The target is an anti-sigma factor antagonist from Streptomycetaceae: MDRGTVGSTNRGRLRVGVRTVGHSEVLTPAGELDHHTADLLREPLEEAIAQGRTRLVVDCSELEFCDSTGLNVLLGARLKAEEVGGTVHLVAMQPVVARVFEITGAEAVFTLHDSLDTALCD

The starting nanobody, numbered sequentially rather than by an antibody scheme: EVQLVESGGGLVQPGGSLTLSCAASGSISDIDFVAWYRQAPGKKRELVAGIVSGLFTRYADSVKGRFTISRDNAKNSVYLQMNSLRAEDTAVYYCAVYNLRQPDEIHWGQGTLVTVSS

The predicted pose of the binder on its target:
Amino acid sequence: MDRGTVGSTNRGRLRVGVRTVGHSEVLTPAGELDHHTADLLREPLEEAIAQGRTRLVVDCSELEFCDSTGLNVLLGARLKAEEVGGTVHLVAMQPVVARVFEITGAEAVFTLHDSLDTALCD
Amino acid sequence: EVQLVESGGGLVQPGGSLTLSCAASGSISDIDFVAWYRQAPGKKRELVAGIVSGLFTRYADSVKGRFTISRDNAKNSVYLQMNSLRAEDTAVYYCAVYNLRQPDEIHWGQGTLVTVSS
Repeated sequence: MDRGTVGSTNRGRLRVGVRTVGHSEVLTPAGELDHHTADLLREPLEEAIAQGRTRLVVDCSELEFCDSTGLNVLLGARLKAEEVGGTVHLVAMQPVVARVFEITGAEAVFTLHDSLDTALCD
Repeated sequence: EVQLVESGGGLVQPGGSLTLSCAASGSISDIDFVAWYRQAPGKKRELVAGIVSGLFTRYADSVKGRFTISRDNAKNSVYLQMNSLRAEDTAVYYCAVYNLRQPDEIHWGQGTLVTVSS
């Protein structure tokens, strides 16, 4: 018997905060990053790059889920940032998301930080 | 439940080539990460190659330049082209998939044996 989340509409919900801290553009996704919500993170990442921001910091401390669509958003942003000499930093991944990066080996192509402070001190 | 069937293993001389196939029951469009692992006698199972969508492929250092992973979503299949085979490539090769929307487990095929022997 299945109880709890039946009828919930929280699947695919994502909020993304955006702020400038020094020379860094900090994006804070909160919730679930998947094919339903991917545009909510992809668009501000691409806008920051288009505006000439070259140091992008994605604070993953409130990111609760990431599938391959979410991973592709981050990989795509990295590729676009590199085209203009920029970098993408990932911060404070929760264990469930970190496992995605471990299984795929994708962590090798990002600059990772345990805390936002260390990412911003670059 | 996704079931995986590997094929293409066999006996081959050093310097030879083989193509491994992994066919999935059902659509692989919902599968996030597909990989080939291998396990030689007395050794731990190790990643050989992996593919996430069209953006990321990964290879073990020992096979770079010799092996190529590819994916054909229309046929629900993943392939491993193995060229310039060496004796140390002898192992059972496993196809593995991870669906990130499901609980934390990797789904394995039954394995296909590759023997590289002079």

All structures and outcomes here are computed predictions, untested by experiment.

The first mutant changes the binder's aspartate 30 to serine in CDR1 and valine 52 to isoleucine in CDR2. Asp30 has no stable contact, while Val52 rests against the target's Ser68 and Thr104. The mutant is predicted to bind better than the start and becomes the working design. Ser30 also lacks a partner, Ile52 meets target Leu71 and Thr104, and binder Leu100 picks up Thr104. Fuller hydrophobic packing may contribute, but neither replacement can be credited alone.

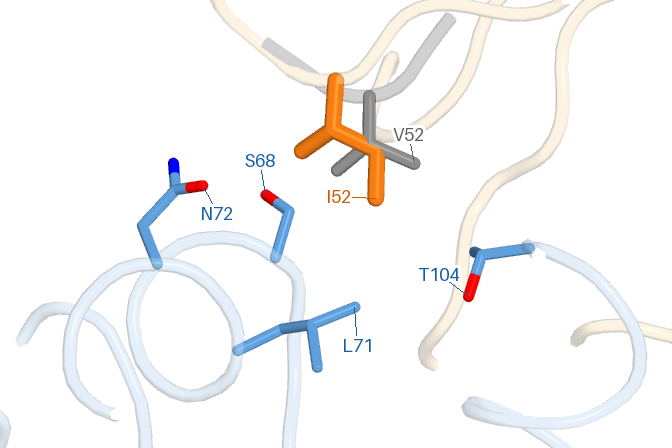
Valine 52 to isoleucine, with the old side chain gray, the new one orange, and target Ser68, Leu71, Asn72 and Thr104 blue. Dashes in these pictures mark polar contacts in a single prediction; some don't hold up in repeat predictions, and the text doesn't count them.

Isoleucine 31 to serine alters a CDR1 residue with no lasting target contact. The replacement seems to hurt predicted binding and is dropped. The Ser31 backbone hydrogen-bonds to target Ser68, but neighboring binder Asp32 loses its own hydrogen bond and packing there. The isoleucine may support the loop shape that positions Asp32.

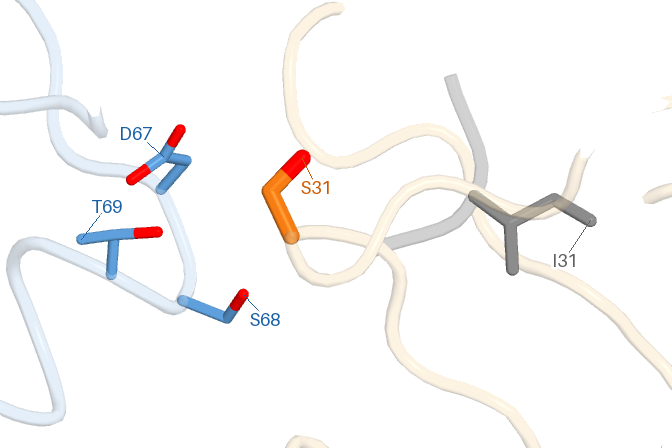
Isoleucine 31 to serine near target Asp67, Ser68 and Thr69, with the old binder laid onto the new pose.

In CDR3, tyrosine 98 to threonine comes with proline 103 to alanine. Both old residues touch target Ile103, and the proline also touches target Arg99. Predicted affinity is lost, so neither replacement is kept. The smaller side chains only graze those partners, and contacts shift elsewhere. Reduced coverage of Ile103 is a possible cause, though the two effects cannot be separated.

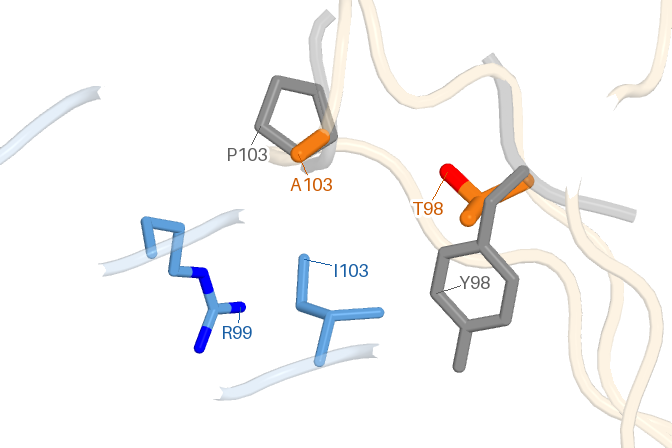
Tyrosine 98 to threonine and proline 103 to alanine, beside target Arg99 and Ile103.

Leucine 100 to phenylalanine changes a CDR3 residue lying against the target's Asp67, Ser68, Val100 and Thr104. With it in place, the binder is predicted to outperform the working design, and Phe100 is carried forward. The ring retains those partners and adds target Phe65 and Leu71, while binder Tyr37 gains a hydrogen bond to the backbone of target Ile103. The larger aromatic side chain probably fills this partly hydrophobic patch more completely.

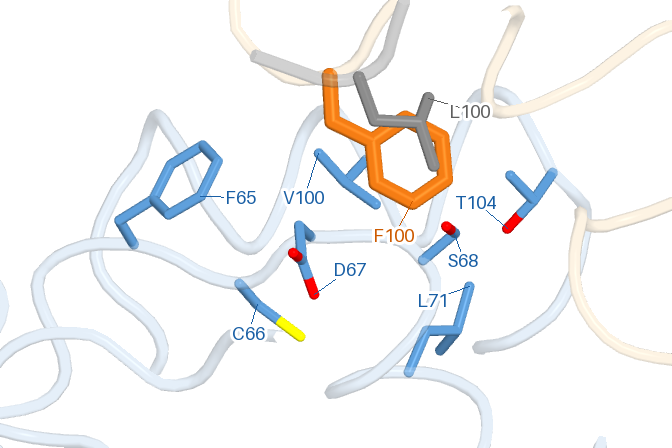
Leucine 100 to phenylalanine among target Phe65, Asp67, Ser68, Leu71, Val100 and Thr104.

The next mutant pairs phenylalanine 56 to valine in CDR2 with proline 103 to aspartate in CDR3. Phe56 covers the target's helical Asn72, Leu75 and Gly76, and the Pro103 backbone hydrogen-bonds to target Arg99. Predicted binding is on par with the working design, which stays unchanged. Val56 reaches only Asn72 and Asp103 has no stable partner, but the backbone of binder Asp104 takes over the bond to Arg99. That handover may cushion the change, though the contacts do not explain why losing the ring is tolerated.

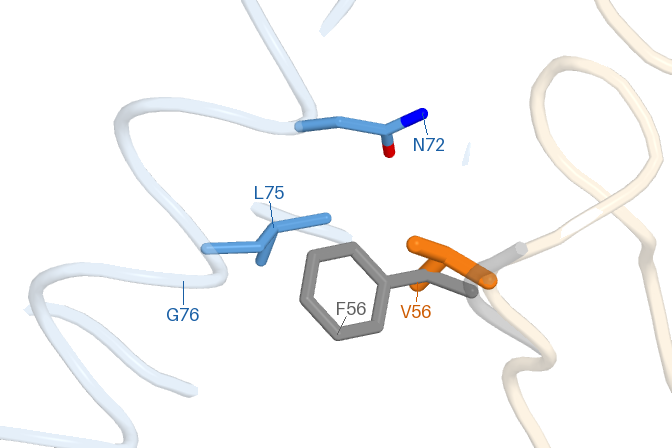
Phenylalanine 56 to valine beside target Asn72, Leu75 and Gly76.

Phenylalanine 33 to leucine replaces a CDR1 ring that sits on the target's helical Ile103 and Thr104. This seems to hurt predicted binding severely, and Phe33 stays. The mutant has no reliably modelled bound arrangement, so its contacts cannot be read. Since leucine is also hydrophobic, the ring's size or flat shape probably matters.

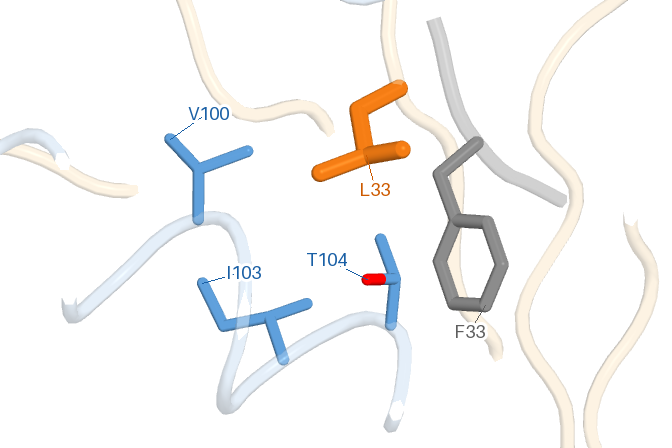
Phenylalanine 33 to leucine, with target Val100, Ile103 and Thr104.

Arginine 58 to aspartate reverses the charge of a CDR2 residue that hydrogen-bonds to the backbone of target Gly105. As a result, computed affinity falls, and the replacement is dropped. Asp58 merely brushes target Thr104, Gly105 and Ala106. A short carboxylate cannot donate a hydrogen bond to a backbone carbonyl as arginine can, which may account for the loss.

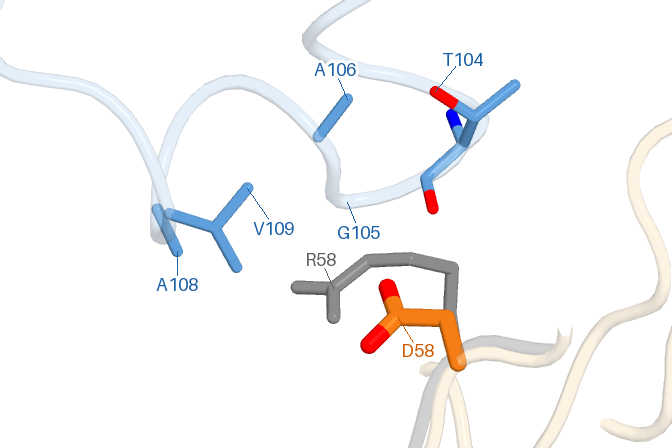
Arginine 58 to aspartate near target Thr104, Gly105 and Ala106.

Phenylalanine 100 to valine changes the CDR3 residue spanning target Phe65, Asp67, Ser68, Leu71, Val100 and Thr104. This mutant is predicted to underperform the working design and is set aside. The valine no longer reaches Ser68, Leu71 or Thr104, and binder Arg101 loses its salt bridge to target Glu32. Together with the leucine result, this suggests that the patch needs a bulky side chain.

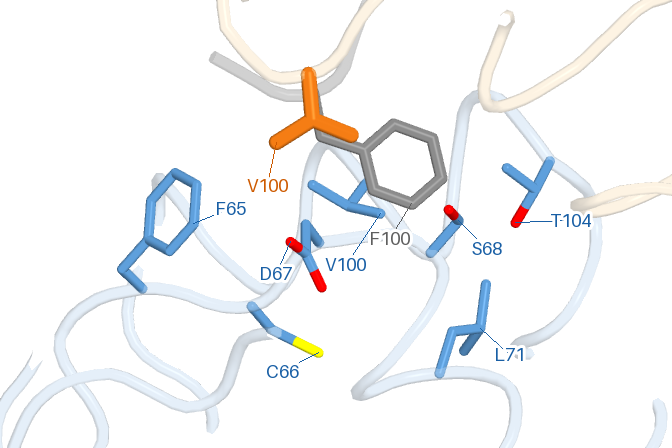
Phenylalanine 100 to valine among target Phe65, Asp67, Ser68, Leu71, Val100 and Thr104.

Another CDR3 mutant combines tyrosine 98 to alanine with arginine 101 to lysine. Tyr98 touches target Ile103, while Arg101 forms salt bridges with target Glu32 and Asp34 and leans on target Phe65. Expected binding is about level with the working design, and neither replacement is adopted. Ala98 hardly reaches Ile103, and Lys101 keeps only Phe65. New packing may compensate, as binder Leu47, Phe100 and Pro103 pick up target Thr104, Ile103 and Val96, respectively.

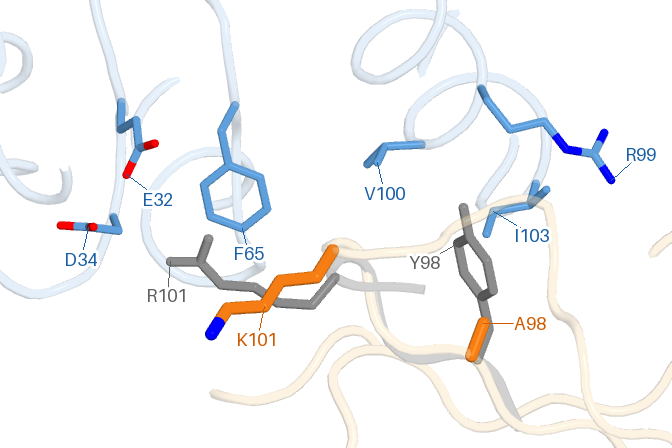
Tyrosine 98 to alanine and arginine 101 to lysine, with target Glu32, Asp34, Phe65 and Ile103.

Phenylalanine 33 to valine in CDR1 is paired with isoleucine 52 to valine in CDR2. Phe33 contacts target Ile103 and Thr104, and Ile52 contacts target Ser68, Leu71 and Thr104. The pair appears very damaging to predicted binding and is discarded. No dependable complex emerges. Loss of the ring is the likelier cause, given the leucine result at position 33 and the presence of Val52 in the starting design, but this mutant does not isolate it.

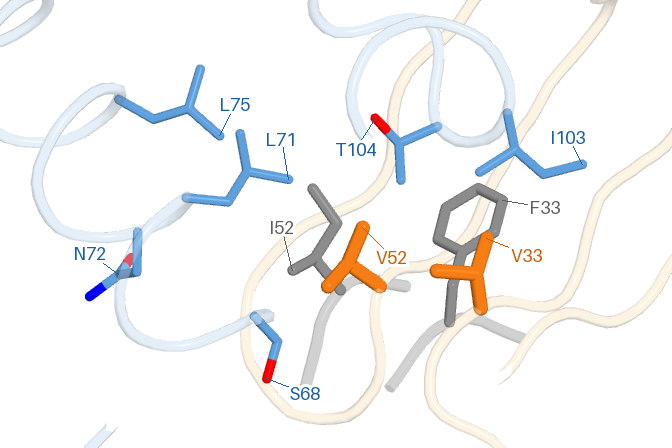
Phenylalanine 33 to valine and isoleucine 52 to valine, with target Ser68, Leu71, Ile103 and Thr104.

Glycine 54 to serine adds a side chain at a CDR2 position that only skims target Asn72. Predicted affinity rises greatly, and Ser54 joins the working design. The serine makes no persistent target contact itself. However, binder Ser53 now hydrogen-bonds to Asn72 through its side chain instead of its backbone, and binder Leu55 settles against target Asn72 and Leu75, while a few other contacts lapse. Serine is less flexible than glycine and may favor a loop shape that fits this helix.

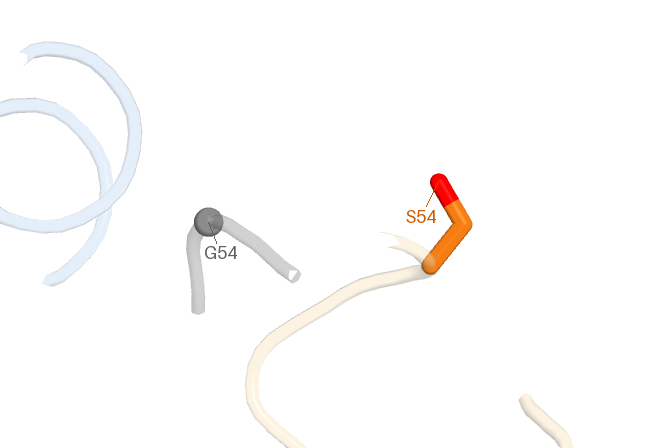
Glycine 54 to serine, with the old binder laid onto the new pose and no target residue close enough to draw.

Arginine 101 to glutamine neutralizes the CDR3 residue that pairs with target Glu32 and Asp34, rests on target Phe65 and lies near the like charge of target Arg13. In the prediction, the mutant falls far short of the working design, so Arg101 stays. Gln101 still touches Phe65 but forms no salt bridges, and binder Phe100 loses its contact with Phe65. Attraction to the acidic pair apparently outweighs any repulsion from Arg13.

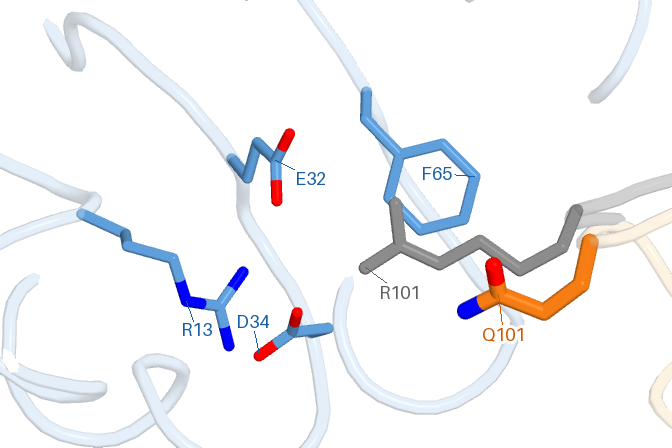
Arginine 101 to glutamine beside target Arg13, Glu32, Asp34 and Phe65.

Isoleucine 52 to valine, now alone, shortens a CDR2 residue whose current partner is target Thr104. The mutant is predicted to bind about as well as the working design, which keeps Ile52. Val52 touches target Leu71 as well as Thr104, so either branched hydrophobic residue seems adequate in this setting. This also points to position 33 as the source of the loss when both were replaced.

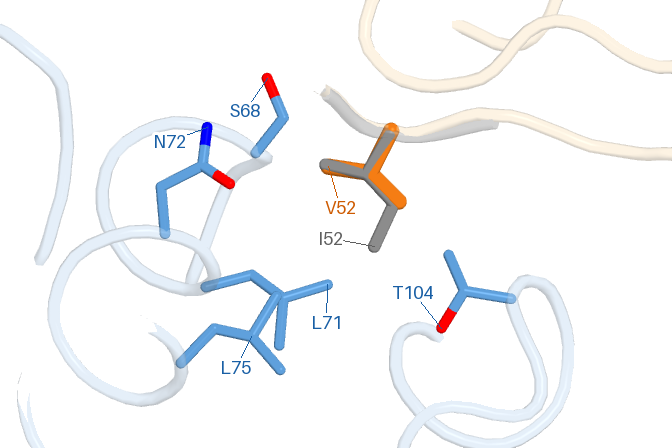
Isoleucine 52 to valine near target Ser68, Leu71 and Thr104.

Isoleucine 52 to threonine puts a hydroxyl at the same contact with target Thr104. It seems to weaken modelled binding and is not kept. Thr52 still meets Thr104, but CDR2 rearranges: binder Ser53 moves its hydrogen bond from target Asn72 to Ser68, and binder Leu55 leaves target Asn72 and Leu75. Threonine is about the size of valine, so polarity is the probable cause.

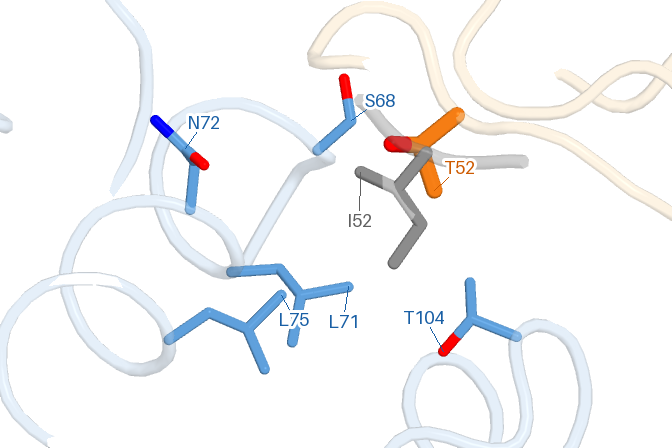
Isoleucine 52 to threonine near target Ser68, Asn72, Leu75 and Thr104.

Arginine 101 to lysine, by itself, changes the basic group facing target Glu32, Asp34 and Phe65. Predicted affinity drops, and the arginine is retained. Lys101 lies on Phe65 without either salt bridge, and binder Phe100 loses Phe65. The penalty is smaller than with glutamine, suggesting that charge helps but arginine's longer reach and forked tip matter too. The earlier neutral result with lysine included Ala98 and lacked Ser54, either of which could explain the difference.

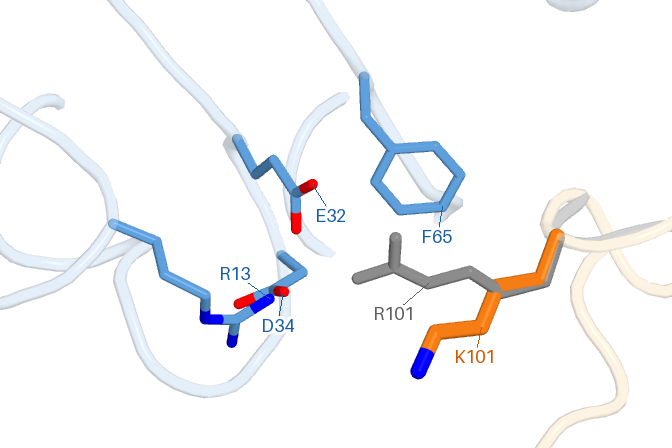
Arginine 101 to lysine beside target Arg13, Glu32, Asp34 and Phe65.

Leucine 55 to phenylalanine enlarges a CDR2 side chain resting on target Asn72 and Leu75. With the ring in place, the binder is expected to underperform the working design, and Leu55 remains. Phe55 keeps Asn72 but trades Leu75 for target Gly76 and Leu79, while binder Phe56 loses target Val109. The ring may be too bulky for leucine's spot and so lie farther along the helix.

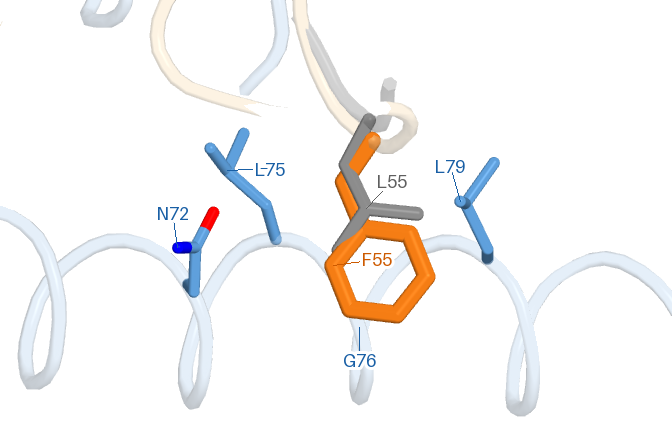
Leucine 55 to phenylalanine along target Asn72, Leu75, Gly76 and Leu79.

Phenylalanine 100 to aspartate introduces a charge where CDR3 touches target Phe65, Asp67, Val100 and Thr104. The mutant is predicted to be a far poorer binder than the working design and is dropped. Asp100 gives up that packing and sits close to the negative Asp67. It touches and hydrogen-bonds to target Ser68, but binder Asp32 loses its hydrogen bonds there. Charge repulsion and lost hydrophobic contact probably both contribute.

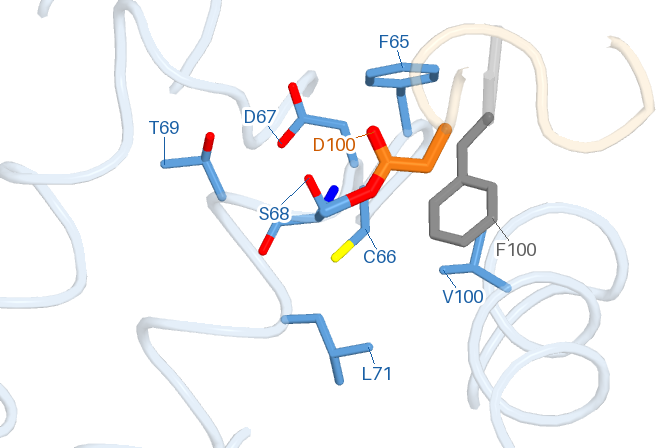
Phenylalanine 100 to aspartate among target Phe65, Asp67, Ser68 and Val100.

The best design overall carries Ser30, Ile52, Ser54 and Phe100, and is predicted to bind far better than the start, with a confidently modelled interface: EVQLVESGGGLVQPGGSLTLSCAASGSISSIDFVAWYRQAPGKKRELVAGIISSLFTRYADSVKGRFTISRDNAKNSVYLQMNSLRAEDTAVYYCAVYNFRQPDEIHWGQGTLVTVSS

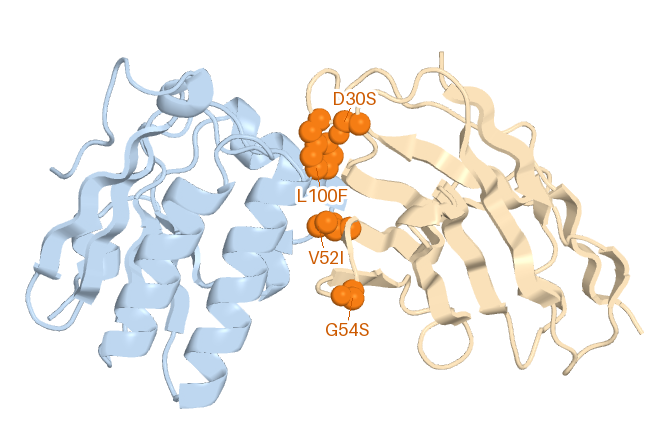
The final complex, with the target pale blue, the binder pale orange and side chains that differ from the start as orange spheres.

The predictions favor a binder with two aromatic anchors: Phe33 on target Ile103 and Thr104, and Phe100 across target Phe65, Asp67, Val100 and Thr104. Beside them, they favor arginine at binder position 101 to pair with the target's acidic loop residues Glu32 and Asp34.

In CDR2, they favor isoleucine or valine at 52, serine over glycine at 54 and leucine at 55, an arrangement in which Ser53 hydrogen-bonds to target Asn72 and Leu55 covers target Leu75. Arginine at 58 supplies a hydrogen bond to the target backbone. Binder Asp32 bonds to target Ser68 and binder Asp104 to target Arg99, though neither is varied here. Binder Phe56 and Tyr98 add packing, but each can shrink without predicted loss in one paired mutant.

The replacements to avoid, by these predictions, are smaller aliphatic residues at binder positions 33 and 100, aspartate at 58 or 100, serine at 31, threonine at 52, phenylalanine at 55, and glutamine or lysine alone at 101.